Biochemist: A phenylalanine sits in a loop of our target, a flowering-plant cyclic phosphodiesterase, with two more aromatic residues right after it. A 65-residue helical minibinder is modelled against that site.

The target sequence is: MADQEDVYSVWALPPPEVSDRIKALTATLRSEFGGPQFDPHITVVGAIRLTRESATRYLRTASESLSPYAARVAAVARGFFYQCVYLLIEPTPEVLEAGAHCSKHFGYEAPTPYMPHLSLLYGDLTEEEKEKARKRVEELDAGLVGLAFKVSSIGLFKTDTEDKSLKSWEKIEICDLK

The starting binder is: MKKMTKKEQYIFQFKLNQVFELLEKFKLSKEYKEEVLSLIKNIDTFSKEEIEEVLKYFEKIIKKQ

Modelled complex:
Amino acid sequence: MADQEDVYSVWALPPPEVSDRIKALTATLRSEFGGPQFDPHITVVGAIRLTRESATRYLRTASESLSPYAARVAAVARGFFYQCVYLLIEPTPEVLEAGAHCSKHFGYEAPTPYMPHLSLLYGDLTEEEKEKARKRVEELDAGLVGLAFKVSSIGLFKTDTEDKSLKSWEKIEICDLK
Amino acid sequence: MKKMTKKEQYIFQFKLNQVFELLEKFKLSKEYKEEVLSLIKNIDTFSKEEIEEVLKYFEKIIKKQ
């Protein structure tokens, strides 16, 4: 019972002003293209099976030795399959080191290179519809590409990989970076 | 025959990472995952058209899930 494992993800969180700005954008995209609601985030450790006790301990230790860091939006791009549109986060050494730092603390060795991004729209869209959505992002917020912000917190989230509505995703704990 | 730009390579690498994640999620064969890892490692040796064809192939497999 206490040793039950669940699937967790670790997210870098944009500051409140940036988060609110992106929420307004994604709300408009959902009204026009559909898809589930979700909060803005940048994954730093993806879907890992752990006990809640281990996951919270690793989150806390990771946050204690990671300082706030800069992130910058490099582009608006289309993704594969149900990941329709995302913000590419510039993979600066600082951003990549934050991802590697968190992965190390969680004992996670990703099989693919870390590619920081912030998803804007999920759905079952054609490539034409995805391009329309990508262009719509640029129309709605022309200043988004090039936007820089400070990541000052990371969060642990329980993420059910089978729930396409995303409503079962649960915030477990948010830690401020030092 | 056409070489991809570095920007195109990066975007296609992102899509291949997503293919890998979905292959893991649906517990599809190890051979598929190994193929995707090889494509990621050697992305600079492929044309845009070759990678697009591979992405269509994996999309079909994944949609059946």

Structural biologist: That residue is the target's Phe80. The binder's first helix runs past it and across the target's Tyr86, Met115 and His117, while the third helix meets Phe80 and Phe81. Every structure and outcome here is predicted, and none comes from measurement.

Biochemist: Taking the starting binder as the baseline, is binding diminished in its V19Y variant?

Structural biologist: Yes, predicted binding falls sharply. Val19 rests against the target's Phe80, and with tyrosine no reliable complex emerges. Perhaps a large ring doesn't fit there.

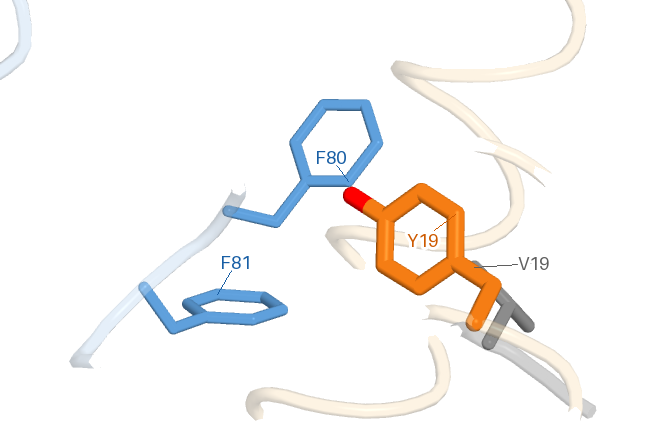
V19Y beside target Phe80 and Phe81, with the old side chain gray, the new one orange and target residues blue. The close-ups each come from a single predicted structure, whose polar contacts are dashed; the text goes by what most predictions agree on, which may be fewer bonds.

Biochemist: Is Q18E a mutation I'd regret ordering?

Structural biologist: No, it improves predicted binding and becomes the baseline. Gln18 hydrogen-bonds to the target's Gln83, whereas Glu18 bonds to the target backbone from Phe80 through Gln83. A carboxylate accepts hydrogen bonds at both oxygens, which plausibly suits the loop's backbone NH groups.

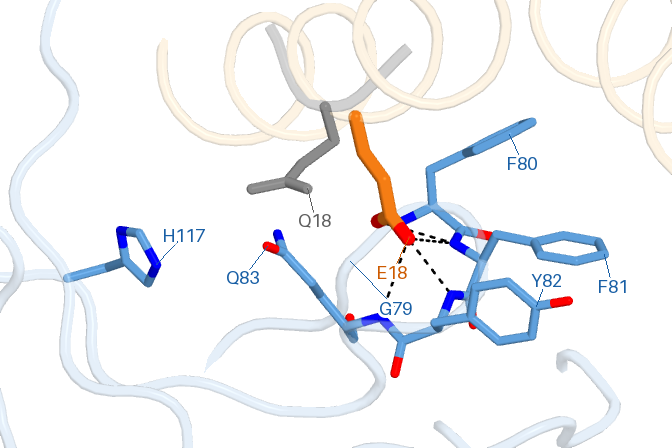
Q18E with the target segment from Gly79 to Gln83.

Biochemist: Do Y10I, I11W and Q13F together favour or disfavour binding?

Structural biologist: They strongly disfavour it in the prediction, leaving no trustworthy pose. In the baseline, Tyr10 lies on the target's Leu88, Pro91 and Met115, Ile11 on Ala77, and Gln13 on Met115. Lost packing or added bulk could be responsible.

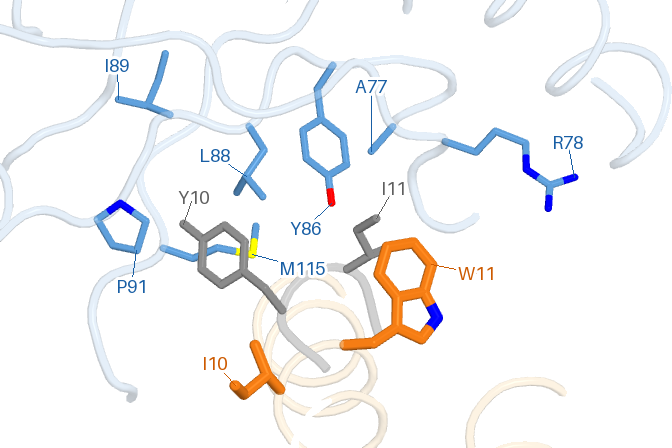
Y10I and I11W near target Ala77, Leu88, Pro91 and Met115.

Biochemist: Does F14A diminish binding?

Structural biologist: Yes, greatly, by prediction. Phe14 contacts the target's Gly79, Gln83, Tyr86, Met115 and His117; alanine reaches only Tyr86. A methyl group probably leaves this hollow underfilled.

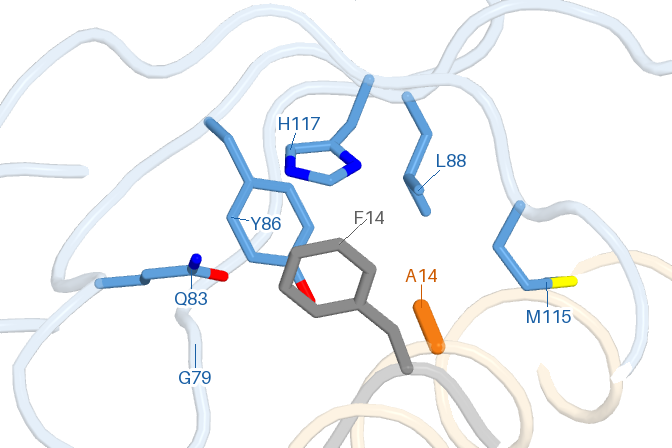
F14A among target Tyr86, Met115 and His117.

Biochemist: Would I regret ordering Q13I with K15M and K25R?

Structural biologist: Probably; modelled binding gets worse. Positions 13 and 15 keep their partners, and Arg25 bonds to the backbone of the target's Thr161. The binder's Glu18 loses its bond to target Phe80, though I can't pin the decline on any one mutation.

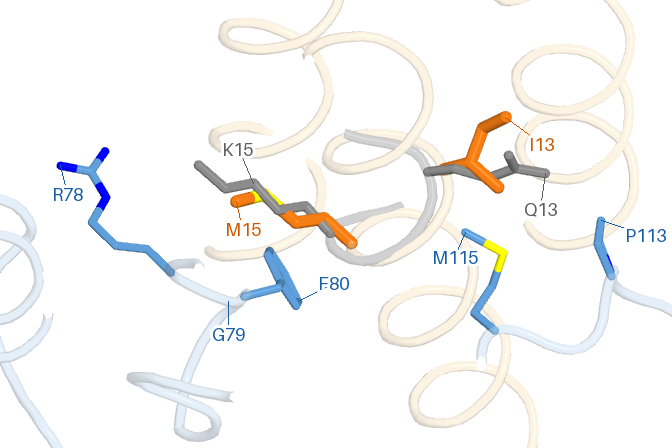
K15M and Q13I near target Gly79, Phe80 and Met115.

Biochemist: Comment on Q13F, F14R and V19W combined.

Structural biologist: They heavily disfavour predicted binding, and the binder finds no convincing placement. Arginine would put charge into the largely nonpolar hollow that Phe14 fills, and tryptophan is even larger than the tyrosine tried at 19. Either is a suspect, as is Phe13.

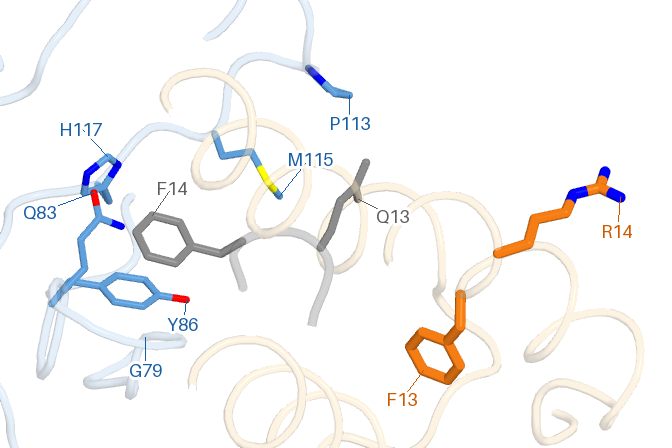
F14R and Q13F laid onto the baseline's pose, near target Tyr86, Met115 and His117.

Biochemist: Is binding diminished with Q13I alone?

Structural biologist: No, it is predicted to be enhanced, and this is the new baseline. Both glutamine and isoleucine touch the target's Met115, and some neighbouring packing is lost, so the contacts don't explain the gain. A nonpolar side chain may simply suit methionine better. The earlier decline with Q13I therefore seems to involve its companion mutations.

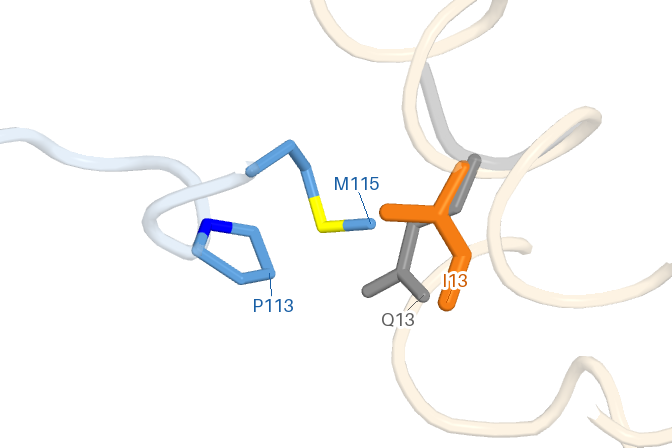
Q13I beside target Pro113 and Met115.

Biochemist: Would K25E be an order to regret?

Structural biologist: Not really; expected binding is about the same, so the baseline stays. Lys25 sits near the target's like-charged Lys164. Glutamate removes that possible repulsion but only grazes the lysine.

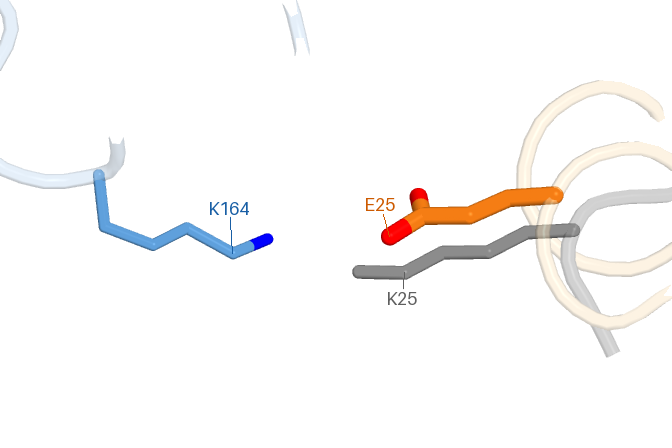
K25E near target Lys164.

Biochemist: Which way do N17A, E18Q and F20Y push binding?

Structural biologist: Far downward, in the model. Ala17 cannot make asparagine's hydrogen bond to the backbone of target Pro113, and Gln18 keeps only Phe80 among its backbone partners in the target loop. Tyr20 lies on the target's Pro111 and Thr112, as phenylalanine does. Reversing the helpful Q18E probably contributes.

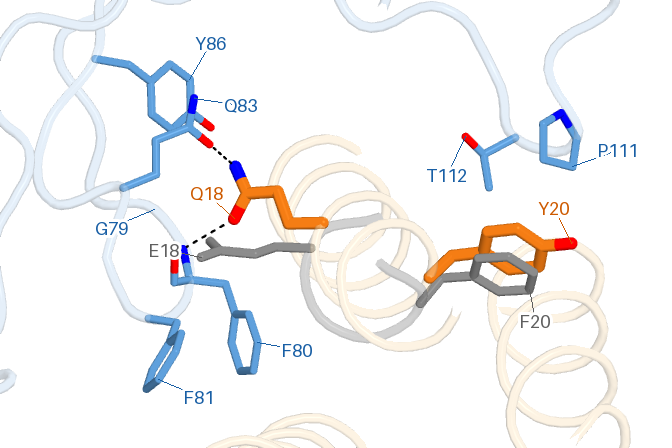
E18Q and F20Y with target Phe80, Gln83, Pro111 and Thr112.

Biochemist: Is binding diminished by F14L, K15D and K63R?

Structural biologist: No, the prediction improves, and all three enter the baseline. Leu14 packs against the target's Tyr86, Met115 and His117. Asp15 adds a hydrogen bond to the backbone of target Phe80, while the binder's Glu18 lets go of the Phe80 and Phe81 backbone. Position 63 trades packing on target Phe81 for a salt bridge to Asp124. These arrive together, so none earns separate credit.

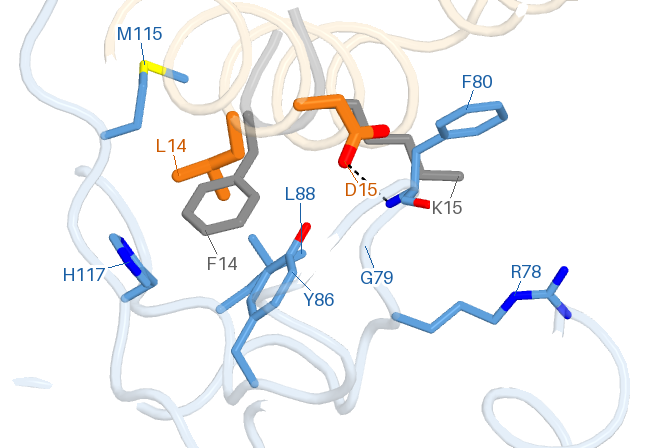
F14L and K15D with target Phe80, Tyr86, Met115 and His117.

Biochemist: Would I regret L14A?

Structural biologist: Probably; computed binding is much worse. Alanine scarcely reaches the target's Tyr86 and Met115 and leaves His117, and the binder's Glu18 loses its bonds to the loop backbone. Again, position 14 appears to need nonpolar bulk.

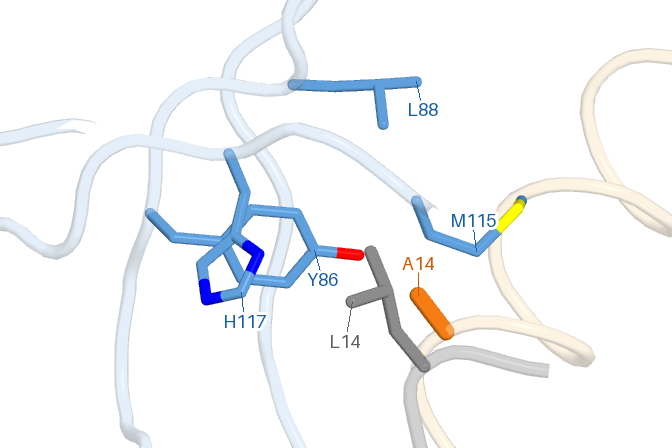
L14A facing target Tyr86, Met115 and His117.

Biochemist: Do Y10E, I13M and L37P favour or disfavour binding?

Structural biologist: They disfavour it, as modelled, and the binder shifts. Tyr10 covers the target's Leu88, Pro91, Met115 and Pro116 and bonds to the Pro116 backbone; glutamate merely brushes Met115. Met13 touches target Thr112 and Met115. Pro37 loses leucine's faint contact and could distort the second helix, so losing the ring is only one candidate cause.

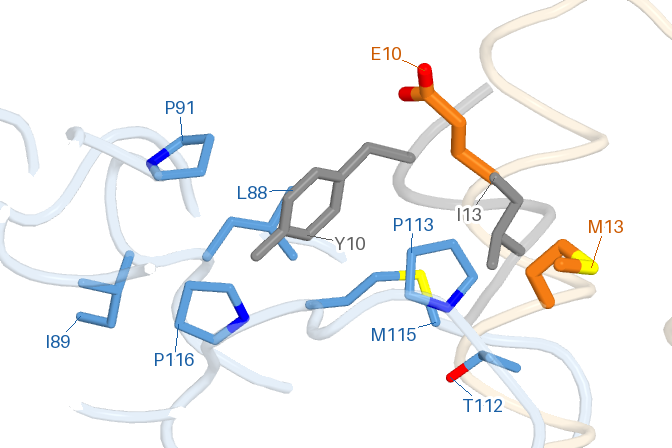
Y10E and I13M near target Leu88, Pro91, Met115 and Pro116.

Biochemist: Is binding diminished in the Y10F, F20Y, L55E variant?

Structural biologist: Yes, severely in the prediction, with no dependable pose. Phe10 lacks tyrosine's hydrogen-bonding hydroxyl, Tyr20 adds one near the target's Pro111, and Glu55 puts charge where leucine meets the target's Phe80 and Phe81. Their shares can't be separated.

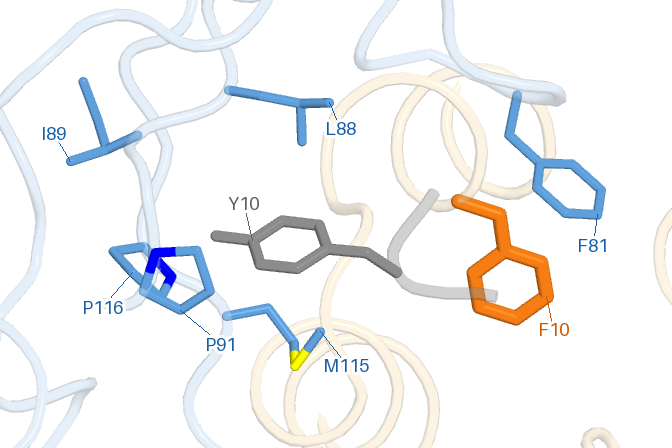
Y10F laid onto the baseline's pose, near target Leu88, Pro91 and Pro116.

Biochemist: And would I regret K25E on the present baseline?

Structural biologist: Not really; predicted binding holds level, and Lys25 stays. Where lysine hardly touches the target's Lys164, glutamate now forms a salt bridge. At the rim, competition from water may leave such a pair worth little.

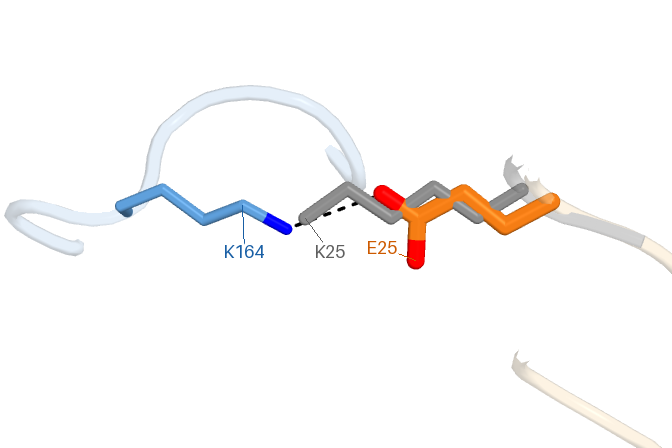
K25E with target Lys164.

Biochemist: Comment on whether L14I favours or disfavours binding.

Structural biologist: It does neither in the model, so we keep leucine. Isoleucine meets the same target residues, Tyr86, Met115 and His117, suggesting that the hollow tolerates either branching pattern.

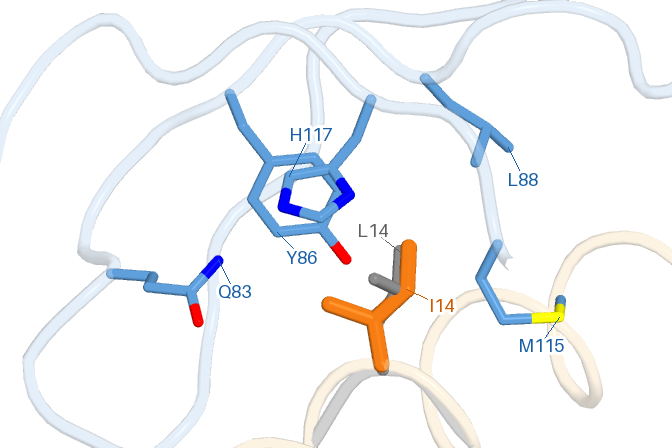
L14I among target Tyr86, Met115 and His117.

Biochemist: Is binding diminished when K7F and L55I accompany L14I?

Structural biologist: Yes, predicted binding drops. Phe7 settles on the target's Ala75 and Leu88, which lysine only skims, and Ile55 retains Phe80 and Phe81, but Ile14 loses His117. Since L14I alone is neutral, the other mutations or the combination seem responsible.

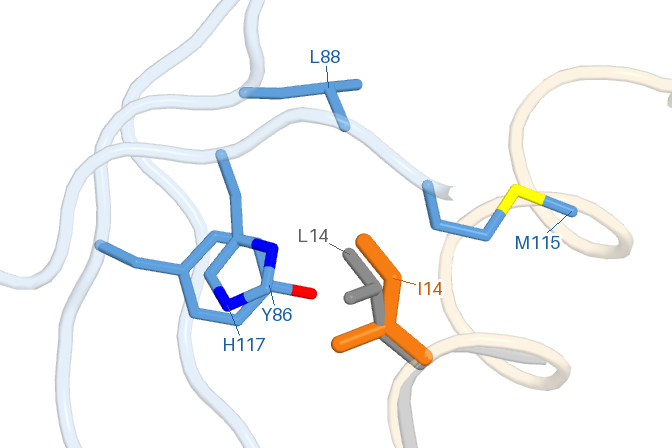
L14I with target Tyr86, Leu88, Met115 and His117.

Biochemist: Is K25E with E59K and R63K something I'd regret ordering?

Structural biologist: Not really; computed binding is about unchanged, and so is our baseline. Glu25 pairs with the target's Lys164, and Lys63 preserves the bridge to Asp124. Lys59 still lies on the target's Phe80 and Phe81 and gains a bridge to Glu127, but nears Lys130, which may offset it.

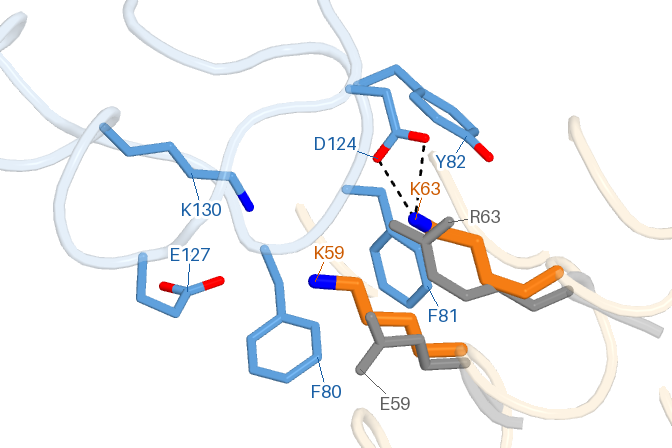
E59K and R63K near target Phe81, Asp124, Glu127 and Lys130.

Biochemist: Does L22I favour or disfavour binding?

Structural biologist: Neither, by prediction, and it isn't adopted. Leucine touches the target's Phe81 and Tyr82, isoleucine only Tyr82, so that Phe81 contact looks dispensable.

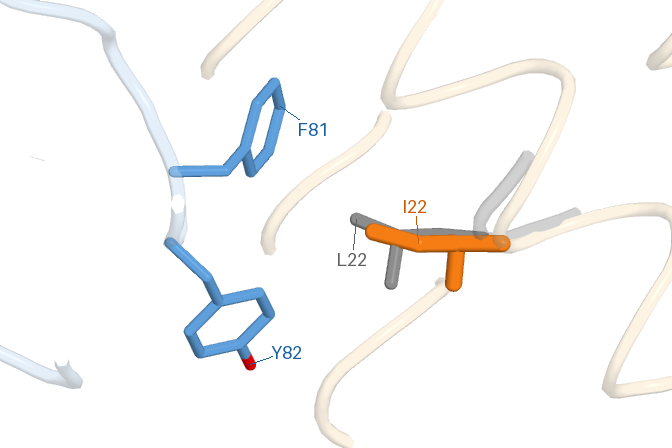
L22I beside target Phe81 and Tyr82.

Biochemist: Which design comes out best overall?

Structural biologist: The one carrying Q13I, F14L, K15D, Q18E and K63R. It is predicted to bind far better than the start, with a confidently modelled interface.

Its sequence is: MKKMTKKEQYIFILDLNEVFELLEKFKLSKEYKEEVLSLIKNIDTFSKEEIEEVLKYFEKIIRKQ

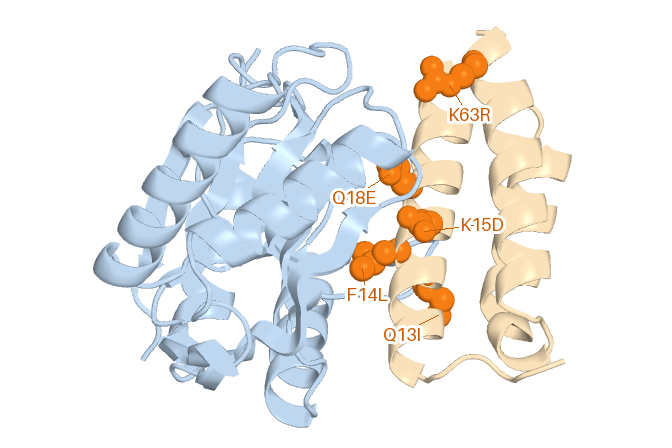
The whole final complex, with the target pale blue, the binder pale orange and side chains that differ from the start as orange spheres.

Biochemist: So what does this target want from a binder?

Structural biologist: The predictions favour a first helix that combines nonpolar packing with hydrogen bonds to the target's backbone. Position 14 wants a substantial hydrophobic side chain against the target's Tyr86, Met115 and His117, and isoleucine at 13 suits Met115. Glutamate at 18 grips the target's aromatic loop. The best design also has Asp15 on that loop and a positive residue at 63 facing target Asp124, though neither is tested alone.

I'd keep the binder's Tyr10, Asn17, Phe20 and Leu55, with the caveat that they change only within combinations, all predicted to bind worse. Extra salt bridges at the rim bring no computed gain. The clearest things to avoid are alanine at 14 and a large aromatic ring at 19, where the predictions favour keeping the compact valine.